# Minibinder variants against a PD-(D/E)XK nuclease superfamily protein

The target, a PD-(D/E)XK nuclease superfamily protein from Pseudomonadota, or possibly one domain of it: MELIAEDVTNHGCIDLTVKLPERIYLFEFKVVPDQAAGQALAQLKARSYADKYRADGRPLHLVGIEFSRQQRNVVGFEVQEG

The starting design, a 90-residue minibinder: NNGEYTVEFEVRYDEDGYELFKATATDDDGNSASVESLEKTDDMIKVRLRDVEDNELIAEMDVTVLVLEDGSIRITIEAYGKVYIFILPN

Here is the predicted structure of the unmutated complex.
């Protein structure tokens, strides 16, 4: 298992990349004011961060995790295949 | 609206050879948060999020990744005095 923090791409930086022999996970973490907004996953998709791994051949999984500043809690967790 | 970010990196190594780095993300409106890695091991990374304007600590978290025997992964986040566990299937 390989962990890559602040994984640099041509389109920006992925907060955390987890590489397994069979699949890859791309994680984005966001702080939101109060409620989950889907911003973390949307940023992964809008920035095309998966482009760095497109030719790799392993399945990609995009994971968005959101922290609420007001609630001081994890309020969002979304997964989508890339 | 302008969703583009300027990202700046600083990478350092601690005495044990672990990579430590810092990134600042700023949108076109000047809203920004810094993300920095405080510690990294083979299965854990400690991350700090700070408000750029007042340097207020927003979150500090330990993110642990474990591959389970059935091939799924368990993500453990320790933040706010709480533990969050997510299982991502194989």
């Amino acid at each position: 298992m390989e962990l890559i923090a602040e994984d640099v791409t041509n389109h920006g930086c992925i907060d955390l990349t987890v590489k397994l022999p069979e699949r890859i996970y791309l994680f984005e973490f966001k702080v939101v004011p109060d409620q989950a907004a889907g911003q973390a996953l949307a940023q992964l998709k809008a920035r095309s961060y998966a482009d760095k791994y497109r030719a790799d051949g392993r399945p990609l999984h995009l994971v968005g995790i959101e922290f609420s500043r007001q609630q001081r809690n994890v309020v969002g967790f979304e997964v989508q295949e890339g | 609206n302008n969703g583009e970010y300027t990202v700046e990196f600083e990478v350092r190594y601690d005495e044990d050879g672990y990579e430590l780095f810092k990134a600042t993300a700023t949108d076109d409106d000047g809203n920004s948060a810094s993300v920095e890695s405080l510690e990294k091991t083979d299965d854990m990374i400690k991350v700090r999020l700070r408000d750029v304007e007042d340097n207020e600590l927003i979150a500090e978290m330990d993110v642990t990744v474990l591959v389970l025997e059935d091939g799924s992964i368990r993500i453990t986040i320790e933040a706010y005095g709480k533990v969050y566990i997510f299982i991502l299937p194989n």

The site lay mostly on the target's β-strands, which offered a broad hydrophobic face including Leu3, Leu16, Val18, Tyr25, Phe27, Phe29, Phe67 and Phe77. Loops added polar residues such as Asn10, His11 and Arg69.

All structures and outcomes here were computed rather than measured, with each effect judged by comparing predicted interfaces. Each variant was made from, and compared with, the best design so far, called the reference. The starting design was the first reference, and it could not be placed on the target with confidence.

## The hydrophobic face and its flanks

Ile73Tyr, in the binder's sixth strand, was predicted to be damaging. It exchanged a branched aliphatic side chain for a larger ring with a hydroxyl. Neither design had a reliable pose, so contacts could not explain the result, and Ile73 stayed.

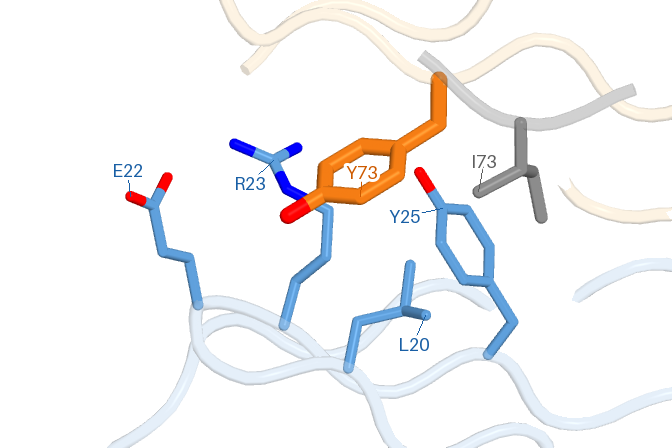
Ile73Tyr, with the old side chain in gray, the new one in orange, and target Leu20, Glu22, Arg23 and Tyr25 in blue. These views use one predicted model apiece and draw its polar contacts as dashes; a bond that most other predictions lack is treated as absent in the text.

With Phe21Arg in strand 2, Lys40Leu in strand 3 and Tyr80Thr in a loop, predicted binding was weaker. The binder gave up two aromatic side chains and had a positive charge moved. Its placement remained uncertain, and the loss could not be assigned to any one edit. None was kept.

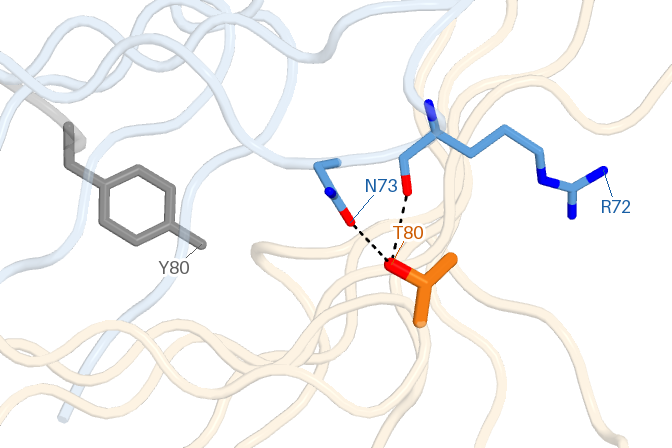
Tyr80Thr near target Arg72 and Asn73, with the earlier binder overlaid on the variant's pose.

Val65Phe, in strand 5, was predicted to be advantageous. The binder now took a defined position, with Phe65 lying against target Met1, Leu3, Leu16, Val18 and Phe27. A phenyl ring reaches farther and offers more nonpolar surface than valine, so it probably anchored the binder in this hydrophobic patch. This variant became the reference.

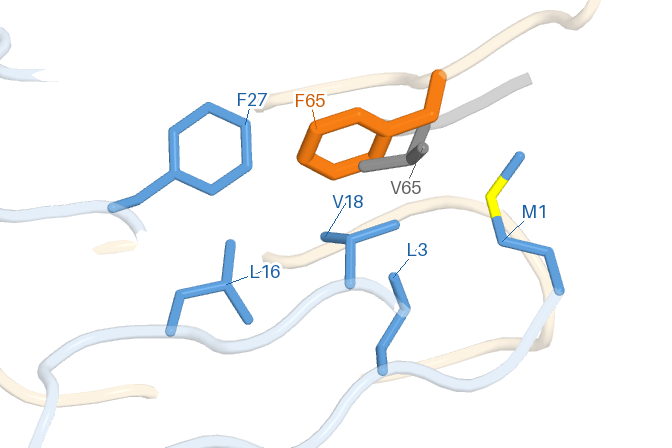
Val65Phe among target Met1, Leu3, Leu16, Val18 and Phe27.

The combination of Phe9Trp, Asp43Met and Phe65Ile was expected to hurt greatly. In the reference, Phe9 in strand 1 had no consistent partner, the loop residue Asp43 touched target Met1, and Phe65 occupied the hydrophobic patch. The variant had no dependable pose and was dropped. Losing the ring at position 65 was a plausible cause, though the other edits may have contributed.

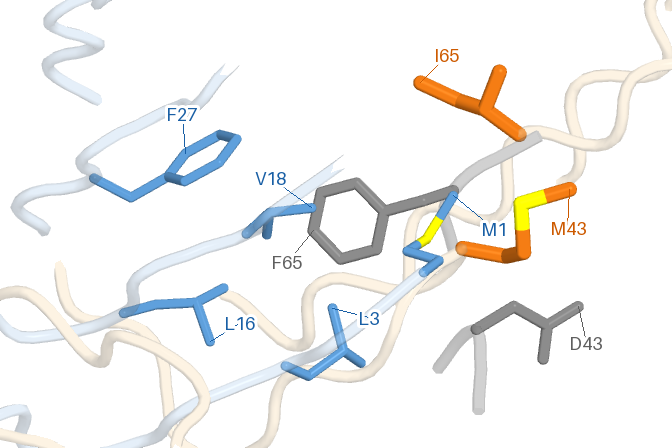
Phe65Ile and Asp43Met overlaid on the reference pose, with target Met1, Leu3, Leu16, Val18 and Phe27.

Asp28Val, Asn31Leu and Phe65Tyr together were computed to be highly unfavorable. The binder's loop residues Asp28 and Asn31 had only grazed target Gln39 and Arg69, respectively, whereas Phe65 had been packed extensively. After the edits, the binder's position was uncertain. Burying a tyrosine hydroxyl among nonpolar side chains may have been costly, but that edit was not tested alone. The reference was unchanged.

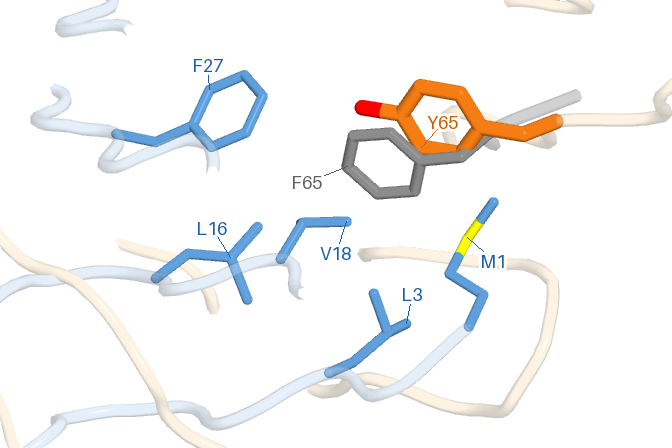
Phe65Tyr overlaid on the reference pose, with target Met1, Leu3, Leu16, Val18 and Phe27.

Leu88Phe, in strand 7, was expected to reduce affinity sharply. Leu88 had nestled against target Tyr25, Phe77 and Val79, and with phenylalanine there the binder no longer docked reliably. The larger, more rigid ring may not have fitted among these neighbors.

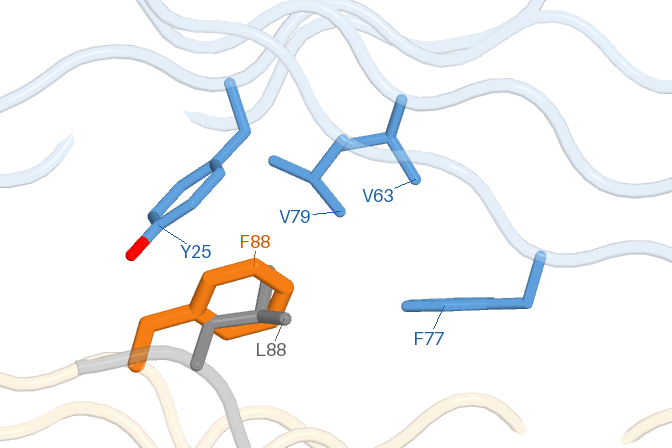
Leu88Phe beside target Tyr25, Val63, Phe77 and Val79.

Ile45Glu, in strand 4, made predicted binding much weaker. Ile45 had rested on target Leu16, and the variant lacked a well-defined pose. In this background, the likely cost was a charged carboxylate placed where a nonpolar contact had been. The variant was set aside.

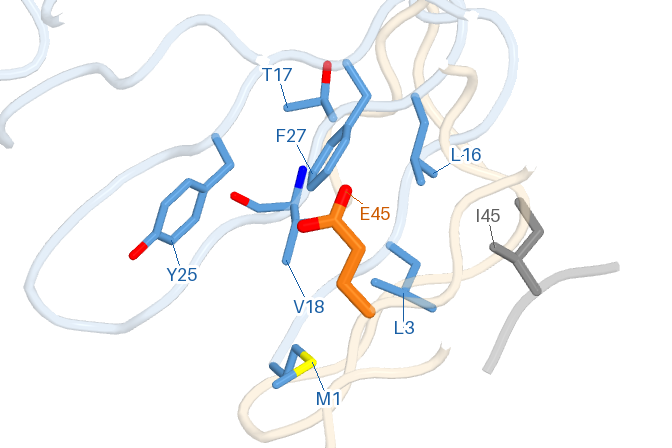
Ile45Glu overlaid on the reference pose, near target Leu3, Leu16, Val18 and Phe27.

Leu88Val was predicted to be damaging. The binder again could not be placed with confidence, and the shorter valine may have fallen short of target Tyr25, Phe77 and Val79. Since both a larger and a smaller hydrophobic residue did worse, fit seemed to matter at this position, and leucine stayed.

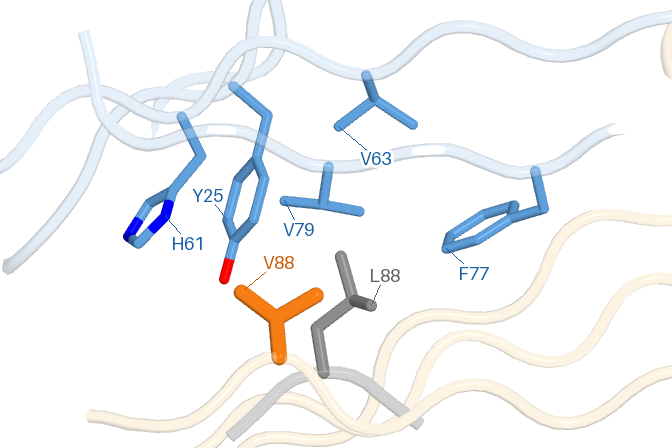
Leu88Val beside target Tyr25, His61, Val63, Phe77 and Val79.

## Around target Phe67

Leu49Tyr, in strand 4, was computed to be unfavorable. Leu49 had contacted target Val31 and Phe67, while the tyrosine lay against Phe29 and Val31 and hydrogen-bonded to the Phe29 backbone. The pose shifted, bringing binder Phe21, Met61 and Val63 onto target Ala5, Phe67 and Phe29, respectively. Meanwhile binder Val47 left Phe29, and binder Ile58 and Ala59 left Phe67. The new hydrogen bond apparently did not pay for the rearrangement, and Leu49 was retained.

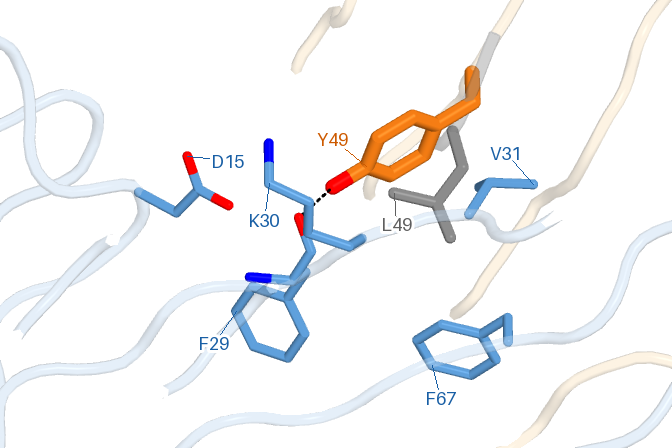
Leu49Tyr with target Asp15, Phe29, Lys30, Val31 and Phe67.

Ile77Met, in strand 6, was predicted to be tolerated. Isoleucine had touched target Ile65, and the longer, more flexible methionine also reached Val74 and Phe77 as the pose shifted. The wider contact brought no clear gain, perhaps because holding a flexible side chain in place has its own cost. The edit was not carried forward.

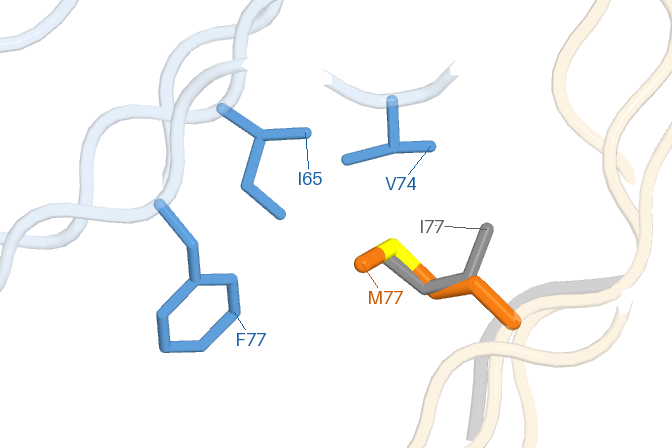
Ile77Met with target Ile65, Val74 and Phe77.

The loop edit Tyr80Phe was expected to hurt. The ring still met target Phe67 and Arg72 and added Asn73, but the binder moved. Its Met61 gained target Phe67 while its Ile58 and Ala59 lost that contact, and its Val47 lost target Phe29. No hydrogen bond to the target had been seen for the hydroxyl, so the contacts did not show why removing it mattered. Tyr80 stayed.

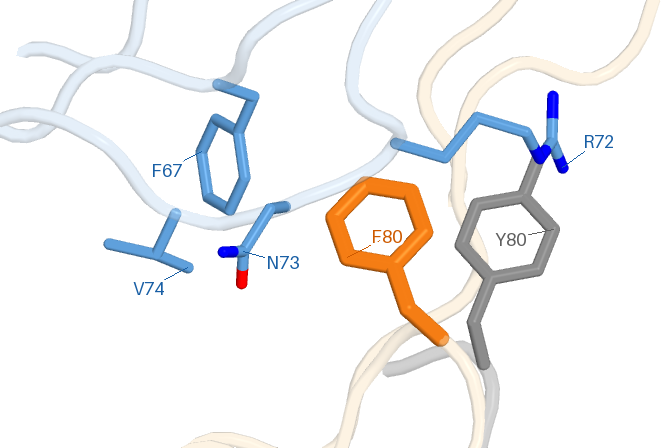
Tyr80Phe with target Phe67, Arg72, Asn73 and Val74.

## The margins of the target's sheet

With Phe9Arg, Thr26Ser and Ile45Glu, predicted binding was much stronger. Unlike Phe9, Arg9 had a steady partner, forming a hydrogen bond to the backbone of target Ala5. Position 26, in strand 2, made no lasting contact before or after. Glu45 lay against target Leu3, whereas Ile45 had lain against Leu16. As the pose shifted, binder Tyr5 gained target Thr9 and Asn10, and binder Phe21 gained Leu3. Binder Val47 and Leu49 lost target Phe29 and Val31, respectively, and binder Asp51 lost a salt bridge to Arg69.

Ile45Glu alone had been computed to be very damaging, so its effect evidently depended on its companions. One possibility is that Arg9 favored a pose in which the glutamate's methylene groups could pack while its charge stayed exposed, but neither Arg9 nor Ser26 was tested separately. All three edits joined Phe65 in the new reference.

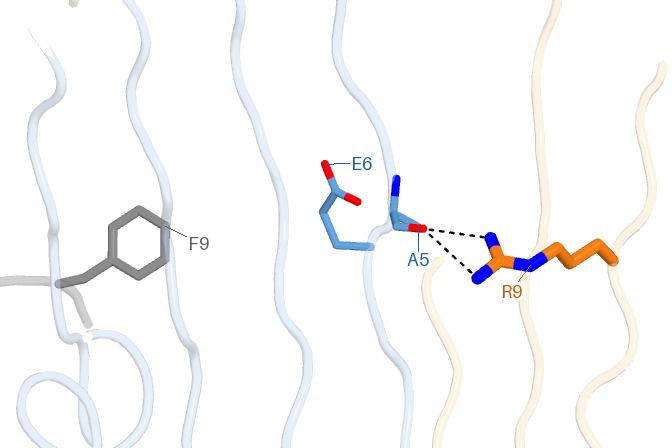
Phe9Arg near target Ala5 and Glu6, with the earlier binder overlaid on the variant's pose.

Gly71Gln, in strand 6, left predicted binding about the same. Both residues hydrogen-bonded to target Arg23 through their own backbone, an interaction that needs no particular side chain. Contacts gained and lost elsewhere seemed to balance, and the reference kept glycine.

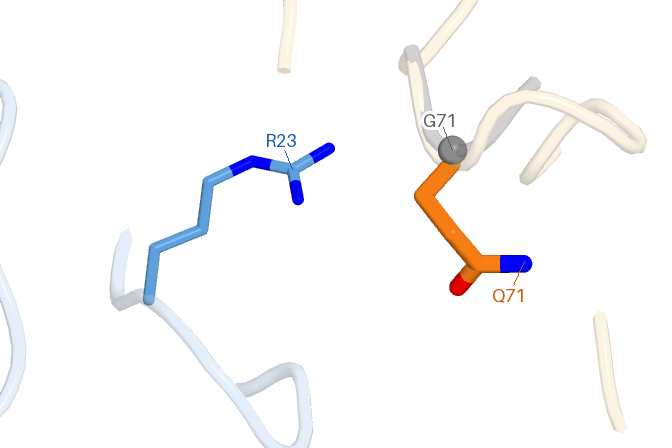
Gly71Gln beside target Arg23.

Glu53Arg, Phe86Met and Leu88Val in combination were predicted to be severely damaging. Glu53, in strand 4, had formed a salt bridge with target Arg69. In strand 7, Phe86 and Leu88 had shared target Phe77, with Leu88 also on Tyr25. The variant docked differently, with Met86 on target Asp15, Val88 on target Val31, and Arg53 paired with target Glu81 but close to the like charge of Arg23. Both the charge reversal and the altered hydrophobic packing could have been responsible. No edit was kept.

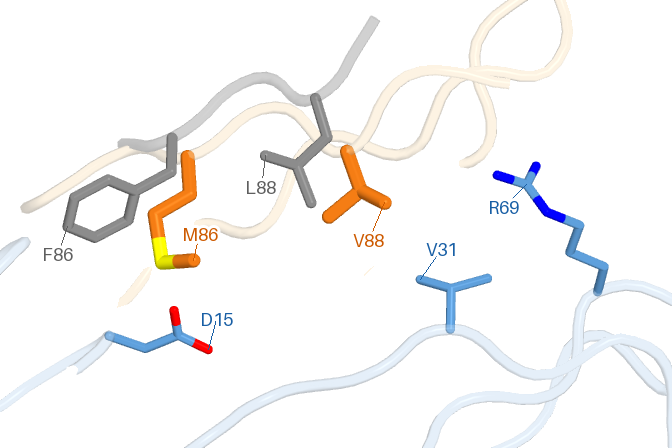
Leu88Val and Phe86Met with target Asp15, Val31 and Arg69, the earlier binder overlaid on the variant's pose.

Phe86Lys on its own was expected to reduce affinity greatly. The aromatic contact with target Phe77 disappeared, and in a different pose the lysine formed salt bridges with target Glu6 and Asp15. These apparently could not replace the original packing, which suggested that a charge was poorly suited to the surface around Phe77. Phe86 remained.

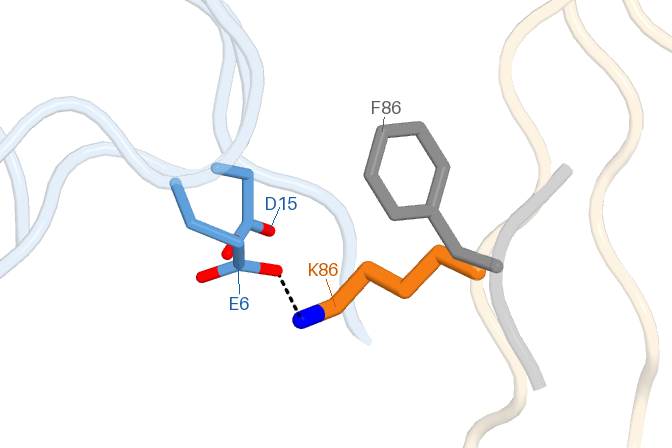
Phe86Lys with target Glu6 and Asp15, the earlier binder overlaid on the variant's pose.

Glu45Leu was computed to be strongly unfavorable. Glu45 had leaned on target Leu3, a seemingly good partner for leucine, yet the variant had no trustworthy pose. That contact did not explain the loss. The result did indicate that glutamate mattered in this background, and it was retained.

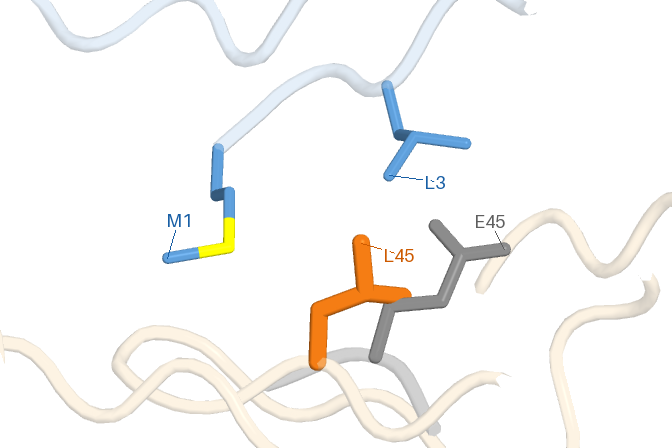
Glu45Leu beside target Met1 and Leu3.

## Near target Asn10 and Tyr25

Ala25Gln, in strand 2, was expected neither to help nor to hurt. Glutamine kept alanine's contacts with target Val8 and Thr9, reached Asn10 and hydrogen-bonded to its backbone. Among other changes, binder Glu56 gained a salt bridge to target Arg69, while binder Tyr5 lost target Thr9 and Asn10. The variant seemed to trade one set of contacts for another and was not adopted.

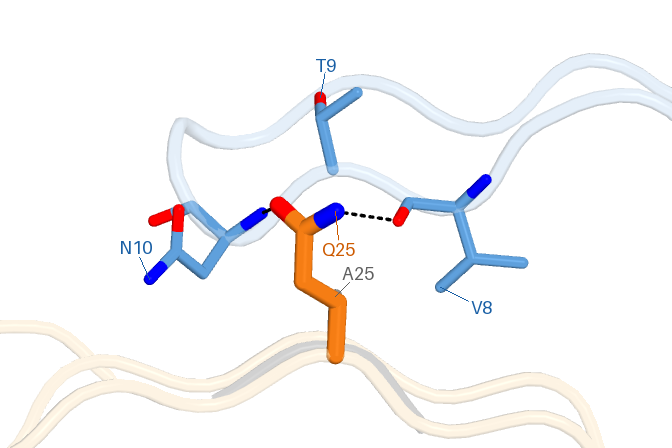
Ala25Gln with target Val8, Thr9 and Asn10.

Ala33Ser, in strand 3, was computed to be roughly neutral. Alanine had only brushed target Val8, Thr9 and Asn10, whereas serine hydrogen-bonded to the backbone of target Thr9 and Gly12 and touched Ile14. Those bonds may have done little more than replace bonds to water, and changes elsewhere went both ways. Ala33 stayed.

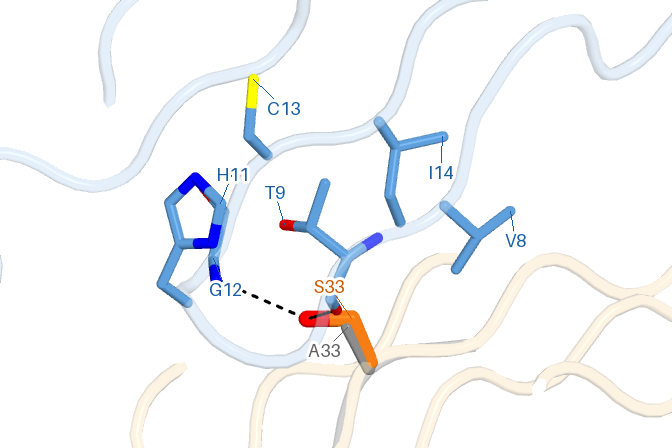
Ala33Ser with target Val8, Thr9, Gly12 and Ile14.

Ile73Ala was predicted to be tolerated. Alanine still touched target Tyr25, and nearby packing adjusted: binder Ile75 gained target Phe29, binder Leu88 exchanged target Phe77 for Phe27, and binder Val67 lost target Met1. Bulk at position 73 therefore appeared dispensable here, but removing it offered no advantage, and the reference stood.

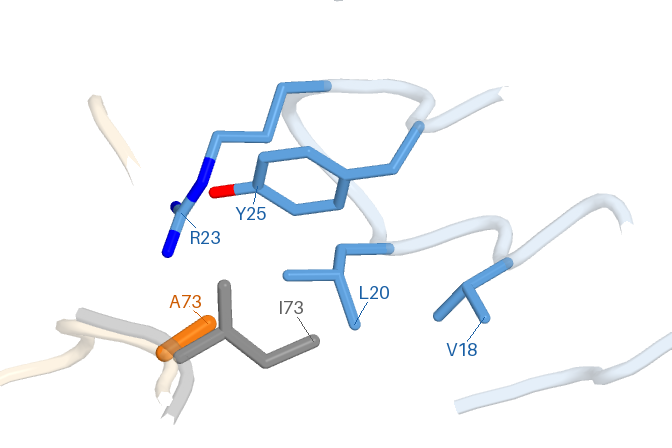
Ile73Ala with target Val18, Leu20, Arg23 and Tyr25.

## The whole interface

The best design carried Phe9Arg, Thr26Ser, Ile45Glu and Val65Phe. Its interface was modelled with confidence, and its predicted binding was much stronger than that of the start.

Its sequence: NNGEYTVEREVRYDEDGYELFKATASDDDGNSASVESLEKTDDMEKVRLRDVEDNELIAEMDVTFLVLEDGSIRITIEAYGKVYIFILPN

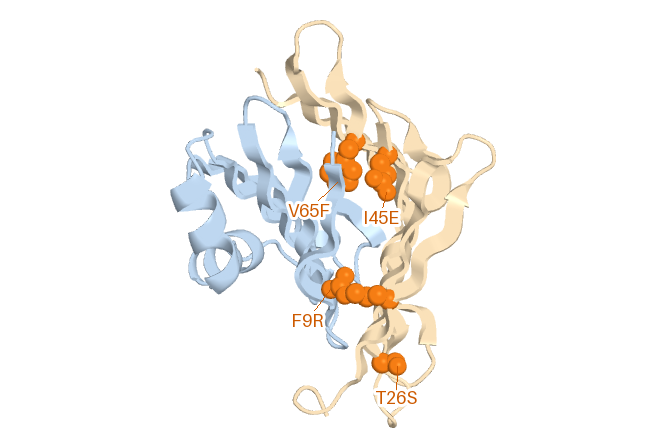
The whole final complex, with the target in pale blue, the binder in pale orange and the side chains that differ from the start as orange spheres.

The predictions favored a binder that covered the target's hydrophobic face with well-fitted nonpolar side chains. Single edits supported phenylalanine at binder position 65 for the patch around target Leu16, Val18 and Phe27, phenylalanine at 86 against Phe77, and leucine at 88 against Tyr25 and Phe77. They also supported leucine at 49, which ended up on target Ile14 and Phe29, and tyrosine at 80 against Phe67 and Arg72.

Around this core, the favored design placed Arg9 at the backbone of target Ala5, Glu53 opposite target Arg69, and Glu45 on target Leu3. Glu45 was favored only in the company of Arg9 and Ser26, so these three are best treated as a set.

The predictions argued against lysine at 86, a larger or smaller side chain at 88, tyrosine at 49 or 73, removing the hydroxyl at 80, and leucine in place of Glu45. Replacing Phe65 or reversing the charge at 53 also looked risky, though both were tried only alongside other edits. Extra contacts at 25, 33 and 77 brought no predicted gain, so a new hydrogen bond or packing contact needs to be weighed against what it displaces elsewhere.